Researcher: The target is a PqqD family protein from an Altiarchaeales archaeon, possibly a single domain of it: MEIKNYLRPVESENSFKLKRDHDVVIAEIHDIEGLRNAIEIVPGDVIAFHMDNRNDFAAWIESIVGCNTLGKALQEIQLNSEDIESTRRKLVEVLDLSISLMKEVLGETKD

The starting design is a 69-residue minibinder: YDPEIERELEDFYEELLENYDDLDVIQELLLSKFFKYIKYIVTKRGDKALAEQVVSTAARLLKEVMAMQ

Structure prediction before any mutation:
């Protein structure tokens, strides 16, 4: 799969459903950059929900977006329930740098 | 700038070129290595400048592979 495909948005049926709990969807995310932006701003309980003995962010990137190498790297980031903000920062930083790498490979960045 | 990190990434790149013919396989192996390296630096080192160096080097090497196609 070409690198440009990793940054393309997915269809609504495949969007990431950002949740506070099982019954409360607060957003629908369509691409990796959108996920990174959402993780930066959502309440910490959203992060804790999606990382409760699992990593929904990693799973979506690996299986739906199709960037399995990034998904596997993210899978290794574990929730620190006593310091959710450290987990948020790690997720955002890895995603930021990974997005920057892919954008640089595809051409000059448009910062 | 860490020349040791630069050399390590370039050595890995050259090893892949020596051991694989399929440029798509080489590209995926490079991406896998680079994403793991970024995750490691972020989670264990916390060194932003080093992470930016890795991104810059990784982008250059991946562009070289894509140019071979």
């Amino acid at each position: 799969m070409e690198i440009k495909n990793y940054l393309r948005p997915v269809e609504s049926e495949n969007s990431f459903k950002l949740k506070r709990d099982h019954d409360v969807v607060i957003a629908e995310i369509h691409d990796i950059e959108g996920l990174r932006n959402a993780i930066e701003i959502v309440p910490g309980d959203v992060i804790a929900f999606h990382m409760d003995n699992r990593n929904d962010f990693a799973a979506w990137i690996e299986s739906i977006v199709g960037c399995n190498t990034l998904g596997k790297a993210l899978q290794e980031i574990q929730l620190n329930s006593e310091d959710i903000e450290s987990t948020r920062r790690k997720l955002v930083e890895v995603l930021d740098l990974s997005i920057s790498l892919m954008k640089e490979v595809l051409g000059e960045t448009k910062d | 700038y860490d020349p040791e990190i630069e050399r390590e990434l370039e050595d890995f790149y050259e090893e892949l070129l020596e051991n694989y013919d399929d440029l798509d396989v080489i590209q995926e192996l490079l991406l896998s290595k680079f994403f793991k390296y970024i995750k490691y630096i972020v989670t264990k080192r916390g060194d932003k400048a080093l992470a930016e160096q890795v991104v810059s080097t990784a982008a250059r090497l991946l562009k070289e592979v894509m140019a071979m196609q």

How does it sit?

Modeller: Every structure and binding effect here is computed, not measured. The binder's second helix lays Phe35 among target Cys67, Thr69, Leu70, Ser98, Leu101 and Met102, while binder Lys39 forms a salt bridge with target Glu76. Its third helix follows the target helix from Leu97 to Val105, with binder Lys63 pairing with target Glu104.

Researcher: Would Gln27→Ile with Ala58→Gly strengthen the binder's grip?

Modeller: Yes, predicted binding strengthens, and this mutant becomes the running best. On the second helix, Ile27 meets target Ile3 as glutamine does, plausibly a better hydrophobic match. On the third, Gly58 gives up most of alanine's contact with target Leu101, which binder Phe34 now reaches. Either mutation could be responsible.

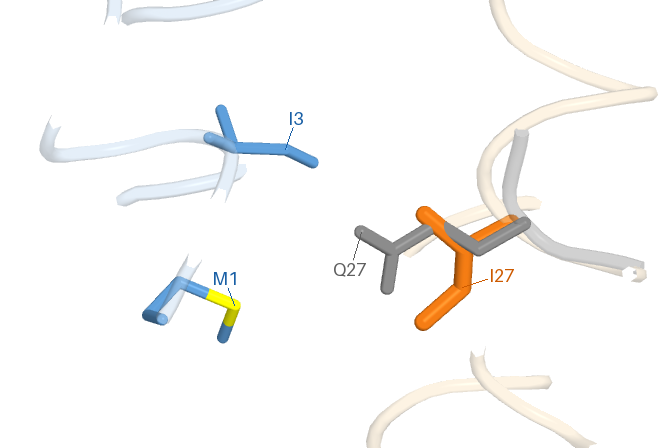
Gln27→Ile beside target Met1 and Ile3, with the old side chain gray, the new one orange and target residues blue. Each close-up shows one of several predicted models, with close polar atoms joined by dashes; the description keeps to bonds found in a majority of the models.

Researcher: What is the expected outcome of Leu31→Arg with Lys39→Arg?

Modeller: Probably greatly diminished binding. Arg31 puts a charge where leucine meets the hydrophobic target Ile3. Arg39 keeps lysine's neighbours but loses the salt bridge, and binder Glu28 loses its hydrogen bond to target Tyr6. The mismatch at 31 may be costly, though this pair cannot isolate it.

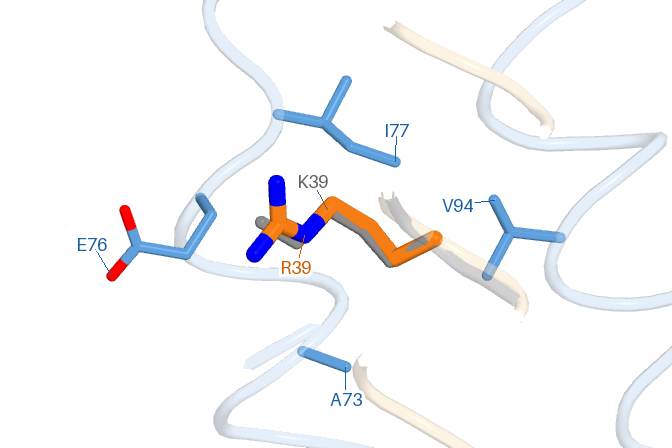
Lys39→Arg with target Ala73, Glu76, Ile77 and Val94.

Researcher: What happens if we go with Ala59→Gln and Leu62→Val on the third helix?

Modeller: Modelled binding gets much weaker. Gln59 stays against target Glu104 and adds a hydrogen bond to the target's Ser100 backbone, while Val62 still meets target Val105. However, binder Leu31 trades target Ile3 for Leu101 and Val105, and binder Phe35 loses target Leu101, suggesting an unfavorable shift in seating.

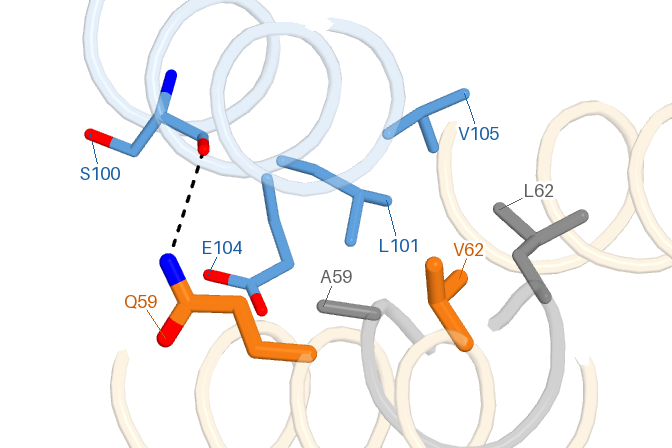
Ala59→Gln and Leu62→Val with target Ser100, Leu101, Glu104 and Val105.

Researcher: Would Phe35→Trp with Met66→Val tighten the grip?

Modeller: No, the predicted grip is far weaker. Trp35 reaches target Tyr6 and hydrogen-bonds to target Ser98 but loses target Leu101. Position 66, late in the third helix, switches from target Val105 to Met1. The larger ring may fit poorly, although the two effects are mixed.

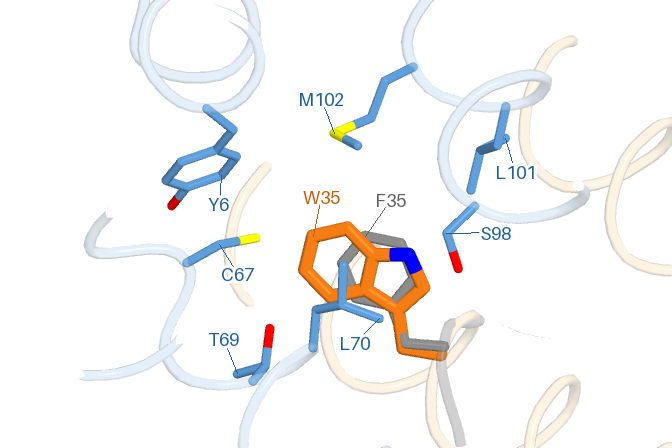
Phe35→Trp among target Tyr6, Thr69, Leu70, Ser98, Leu101 and Met102.

Researcher: What should we expect from Phe34→Met with Phe35→Ala?

Modeller: Probably a large loss of binding. Met34 preserves the contact with target Leu101, but Ala35 retains only target Thr69 from the ring's surroundings. Removing the ring likely leaves a largely hydrophobic patch unfilled.

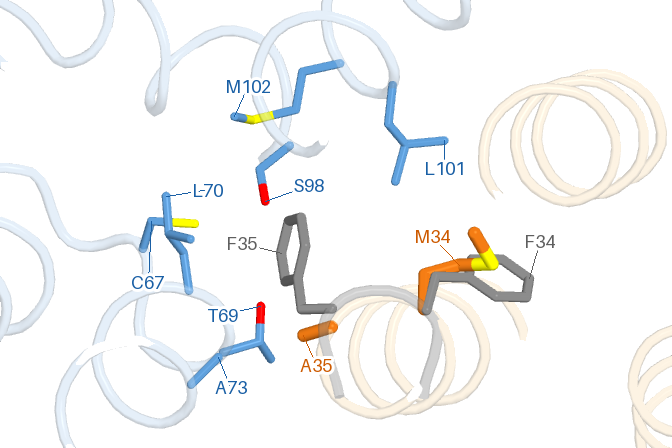
Phe35→Ala and Phe34→Met with target Cys67, Thr69, Leu70, Ser98, Leu101 and Met102.

Researcher: What happens to binding with Ala59→Leu and Lys63→Pro?

Modeller: It is predicted to get far weaker. The mutant cannot be placed reliably, so its contacts are unknown. In the running best, both positions touch target Glu104. Proline cannot supply lysine's salt bridge and tends to break helices, a plausible cause, though leucine may contribute.

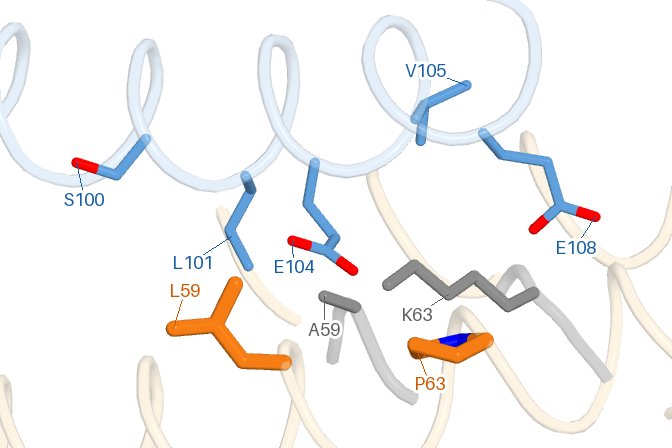
Lys63→Pro and Ala59→Leu with target Ser100, Leu101, Glu104, Val105 and Glu108.

Researcher: Would Thr43→Leu with Glu52→Val strengthen the hold?

Modeller: No, the computed hold weakens. On the second helix, Leu43 keeps target Ile77 and Lys90 and adds Glu76, while binder Lys39 loses target Ile77 and Val94, perhaps through crowding. On the third, Glu52 only grazes target Leu97, and valine finds no lasting partner.

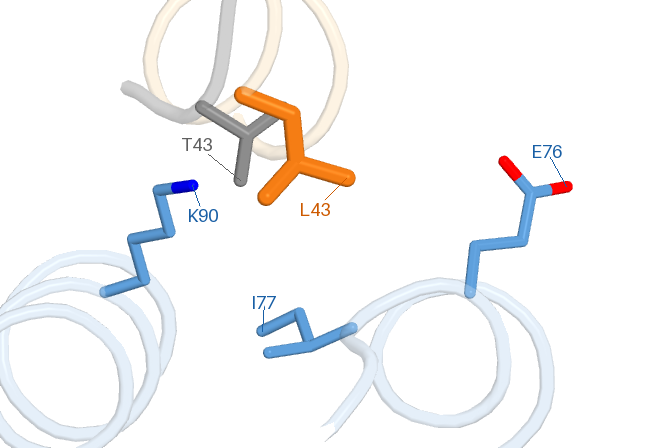
Thr43→Leu beside target Glu76, Ile77 and Lys90.

Researcher: What is the expected result of Lys39→His with Thr43→Tyr?

Modeller: Probably much poorer binding. His39 hydrogen-bonds to the target's Ala73 backbone but loses the salt bridge and target Ile77 and Val94. Tyr43 keeps threonine's partners. Histidine, shorter and mostly neutral, seems a poor substitute for lysine, though tyrosine's bulk could also matter.

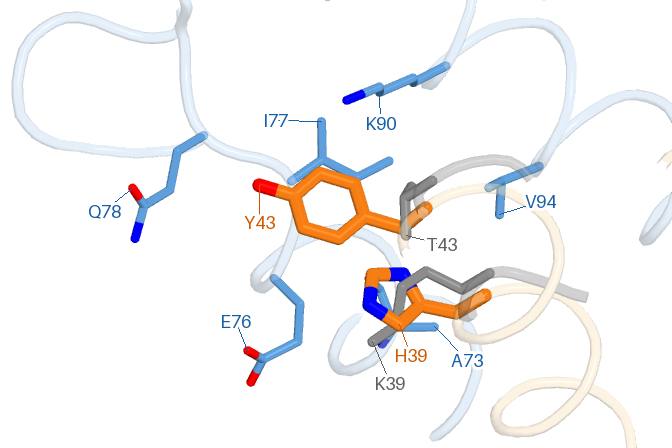
Lys39→His and Thr43→Tyr with target Ala73, Glu76, Ile77, Lys90 and Val94.

Researcher: What happens if we choose Ser32→Glu and Met66→Val?

Modeller: Predicted binding improves, and both mutations join the running best. On the second helix, Glu32 rests against target Thr69 as serine does, and binder Glu28 nestles closer to target Tyr6. Val66 only brushes target Val105. These contacts don't clearly explain the gain, but valine's acceptability here points to tryptophan as the trouble in its earlier pairing.

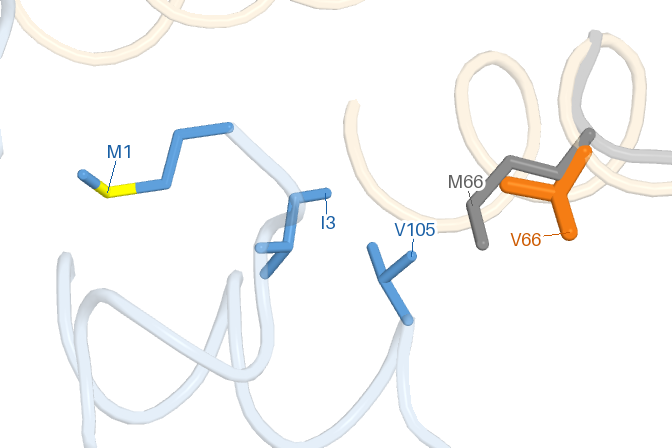
Met66→Val with target Met1, Ile3 and Val105.

Researcher: Would Ile27→Gln with Lys39→Arg improve the grip?

Modeller: No, modelled binding stays roughly where it was, so neither is kept. Gln27 still touches target Ile3, and Arg39 again keeps lysine's neighbours without the salt bridge. That suggests a long, positive side chain can suffice at 39, and implicates Leu31→Arg in the earlier double-arginine loss.

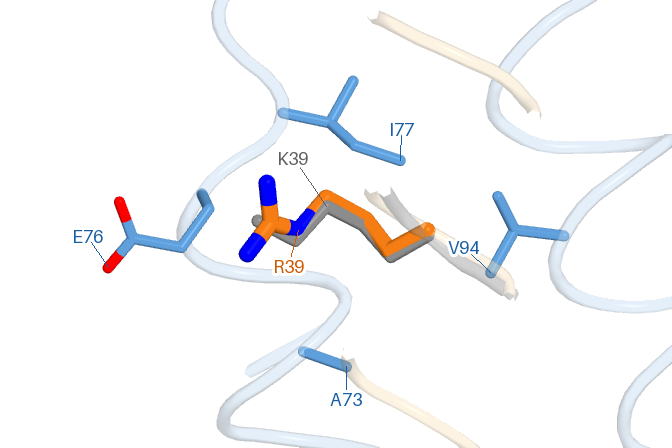
Lys39→Arg beside target Ala73, Glu76, Ile77 and Val94.

Researcher: What outcome is expected for Lys39→Phe with Thr57→Val?

Modeller: Probably diminished binding. Phe39 touches target Glu76 and Ile77 but loses Ala73, Val94 and the charge pairing. Position 57, on the third helix, has no persistent target contact either way, so the rigid, uncharged ring is the likelier cause.

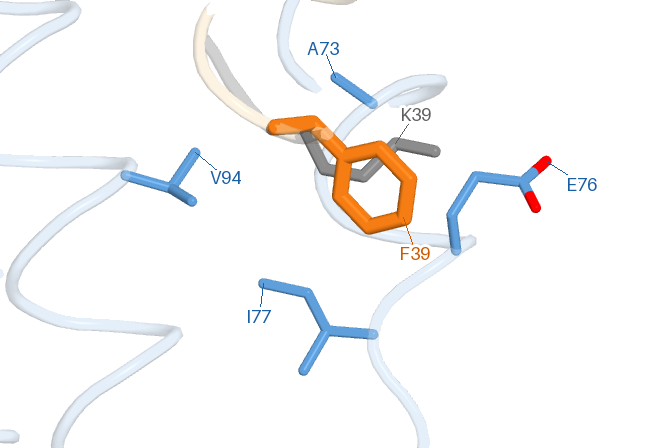
Lys39→Phe with target Ala73, Glu76, Ile77 and Val94.

Researcher: What happens with Phe35→Ile and Ile38→Leu, both on the second helix?

Modeller: Computed binding drops sharply. Ile35 holds target Thr69 and Leu70 but no longer spans across to Ser98, Leu101 and Met102. Leu38 keeps target Leu97 and loses Val94. Both replacements are hydrophobic, so shape and reach appear to matter.

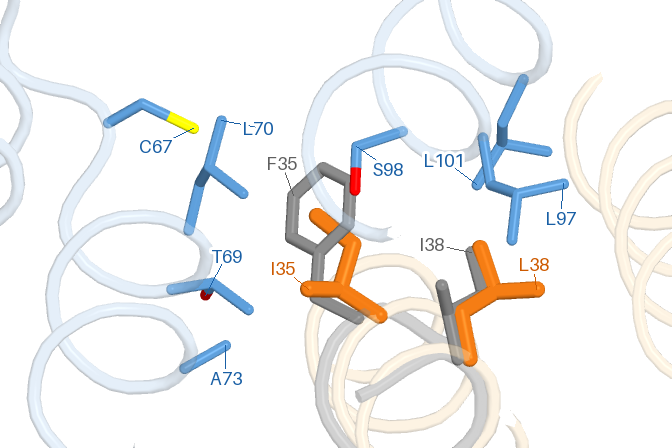
Phe35→Ile and Ile38→Leu with target Thr69, Leu70, Leu97, Ser98 and Leu101.

Researcher: Would Glu28→Gln with Glu32→Asp strengthen binding?

Modeller: No, the prediction is about the same, and the running best stands. Gln28 lies less snugly against target Tyr6 but keeps the hydrogen bond, and Asp32 still meets target Thr69. Neither the charge at 28 nor the length at 32 seems critical.

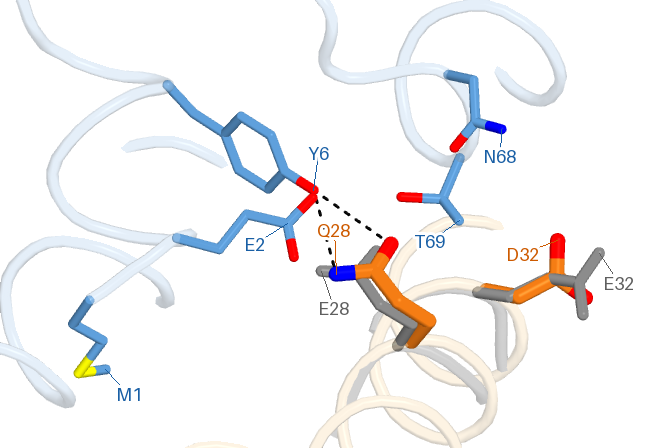
Glu28→Gln and Glu32→Asp with target Tyr6, Asn68 and Thr69.

Researcher: What is the likely outcome of Ile38→Ser with Lys39→Asn?

Modeller: Greatly diminished binding is expected. Ser38 loses target Val94 and scarcely reaches Leu97. Asn39 hydrogen-bonds to target Glu76 and the Ala73 backbone but gives up target Ile77 and the salt bridge. Binder Glu28 and Phe34 also lose their partners. The new hydrogen bonds apparently cannot repay the lost packing.

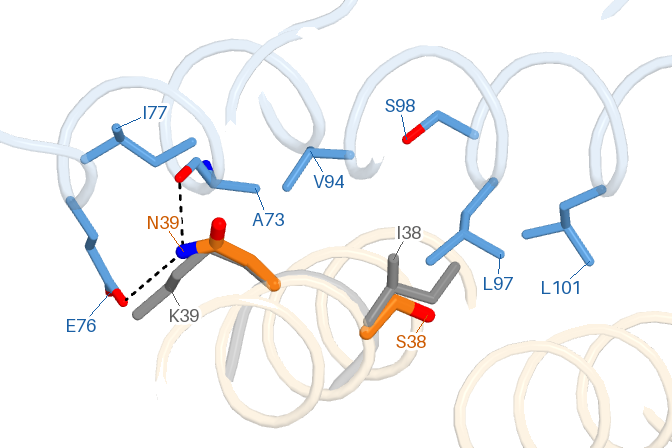
Lys39→Asn and Ile38→Ser with target Ala73, Glu76, Ile77, Val94 and Leu97.

Researcher: What happens if we go with Phe35→Tyr and Ile38→Val?

Modeller: Predicted binding gets weaker. Val38 keeps isoleucine's partners. Tyr35 hydrogen-bonds to target Ser98 but leaves Leu101 and Met102, so its hydroxyl may redirect the ring. Binder Arg45 also approaches target Arg89, a possible repulsion, and binder Glu28 loses target Tyr6.

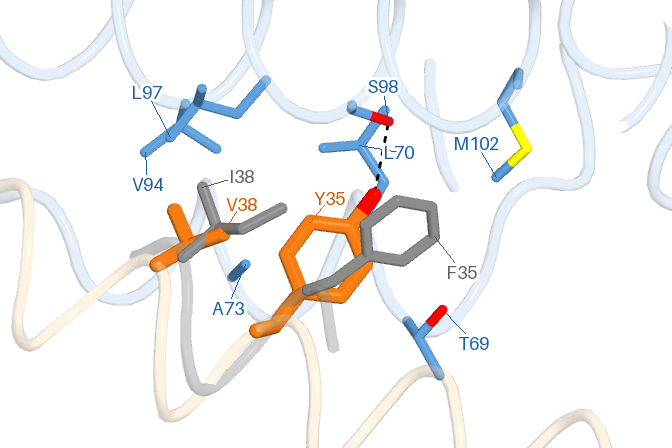
Phe35→Tyr and Ile38→Val with target Thr69, Leu70, Val94, Leu97, Ser98 and Met102.

Researcher: Would Tyr1→Phe with Ile5→Leu strengthen the grip?

Modeller: Yes, modelled binding strengthens, and both enter the running best. Position 1 lies in the opening loop and position 5 in the first helix, and neither touches the target consistently, before or after. The contacts don't explain this gain.

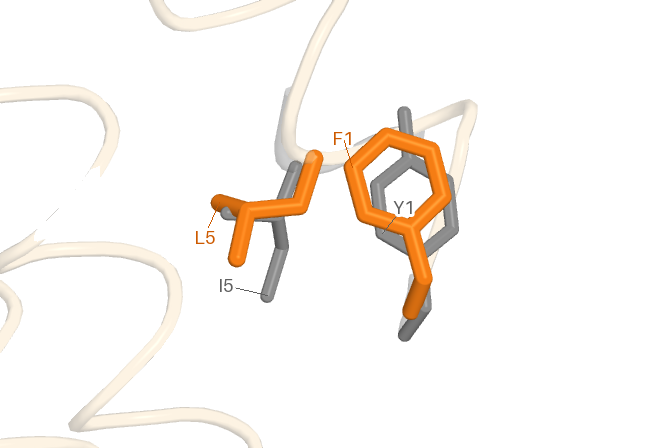
Tyr1→Phe and Ile5→Leu, with no target residue near enough to be drawn.

Researcher: Which design is best overall?

Modeller: That last mutant, carrying Tyr1→Phe, Ile5→Leu, Gln27→Ile, Ser32→Glu, Ala58→Gly and Met66→Val. It is predicted to bind far better than the start, with a confidently modelled interface: FDPELERELEDFYEELLENYDDLDVIIELLLEKFFKYIKYIVTKRGDKALAEQVVSTGARLLKEVVAMQ

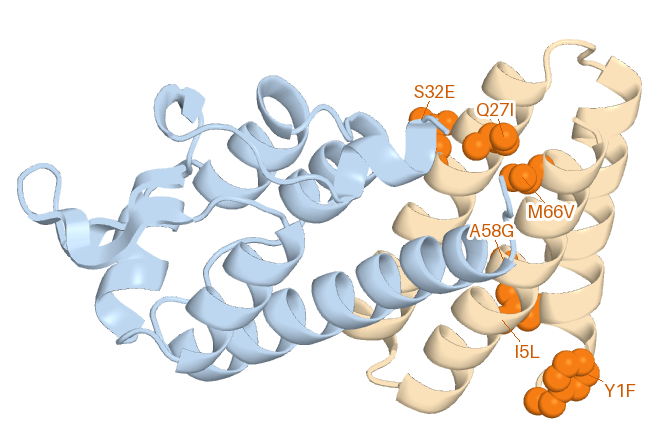
The final complex, with the target pale blue, the binder pale orange and side chains that differ from the start as orange spheres.

Researcher: So what does this target want from a binder?

Modeller: The predictions favor phenylalanine at binder position 35, spanning target Thr69, Leu70, Ser98, Leu101 and Met102. Beside it they favor isoleucine at 38, against target Val94 and Leu97, and a long, positive side chain at 39, lying along target Ala73, Ile77 and Val94 near Glu76. Lysine supplies that, and arginine appears tolerable.

Around this core, they favor binder Leu31 and Ile27 against target Ile3, though glutamine seems acceptable at 27, along with a hydrogen-bonding residue at 28 for target Tyr6 and a compact threonine at 43. On the third helix, the best design keeps Ala59 and Leu62 against the target helix and pairs Lys63 with target Glu104 and Glu108.

The mutations come in pairs, so individual preferences remain inferences. With that caution, the predictions argue against resizing the ring at 35 or making it polar, charge at 31, proline at 63, and trading hydrophobic packing for extra hydrogen bonds.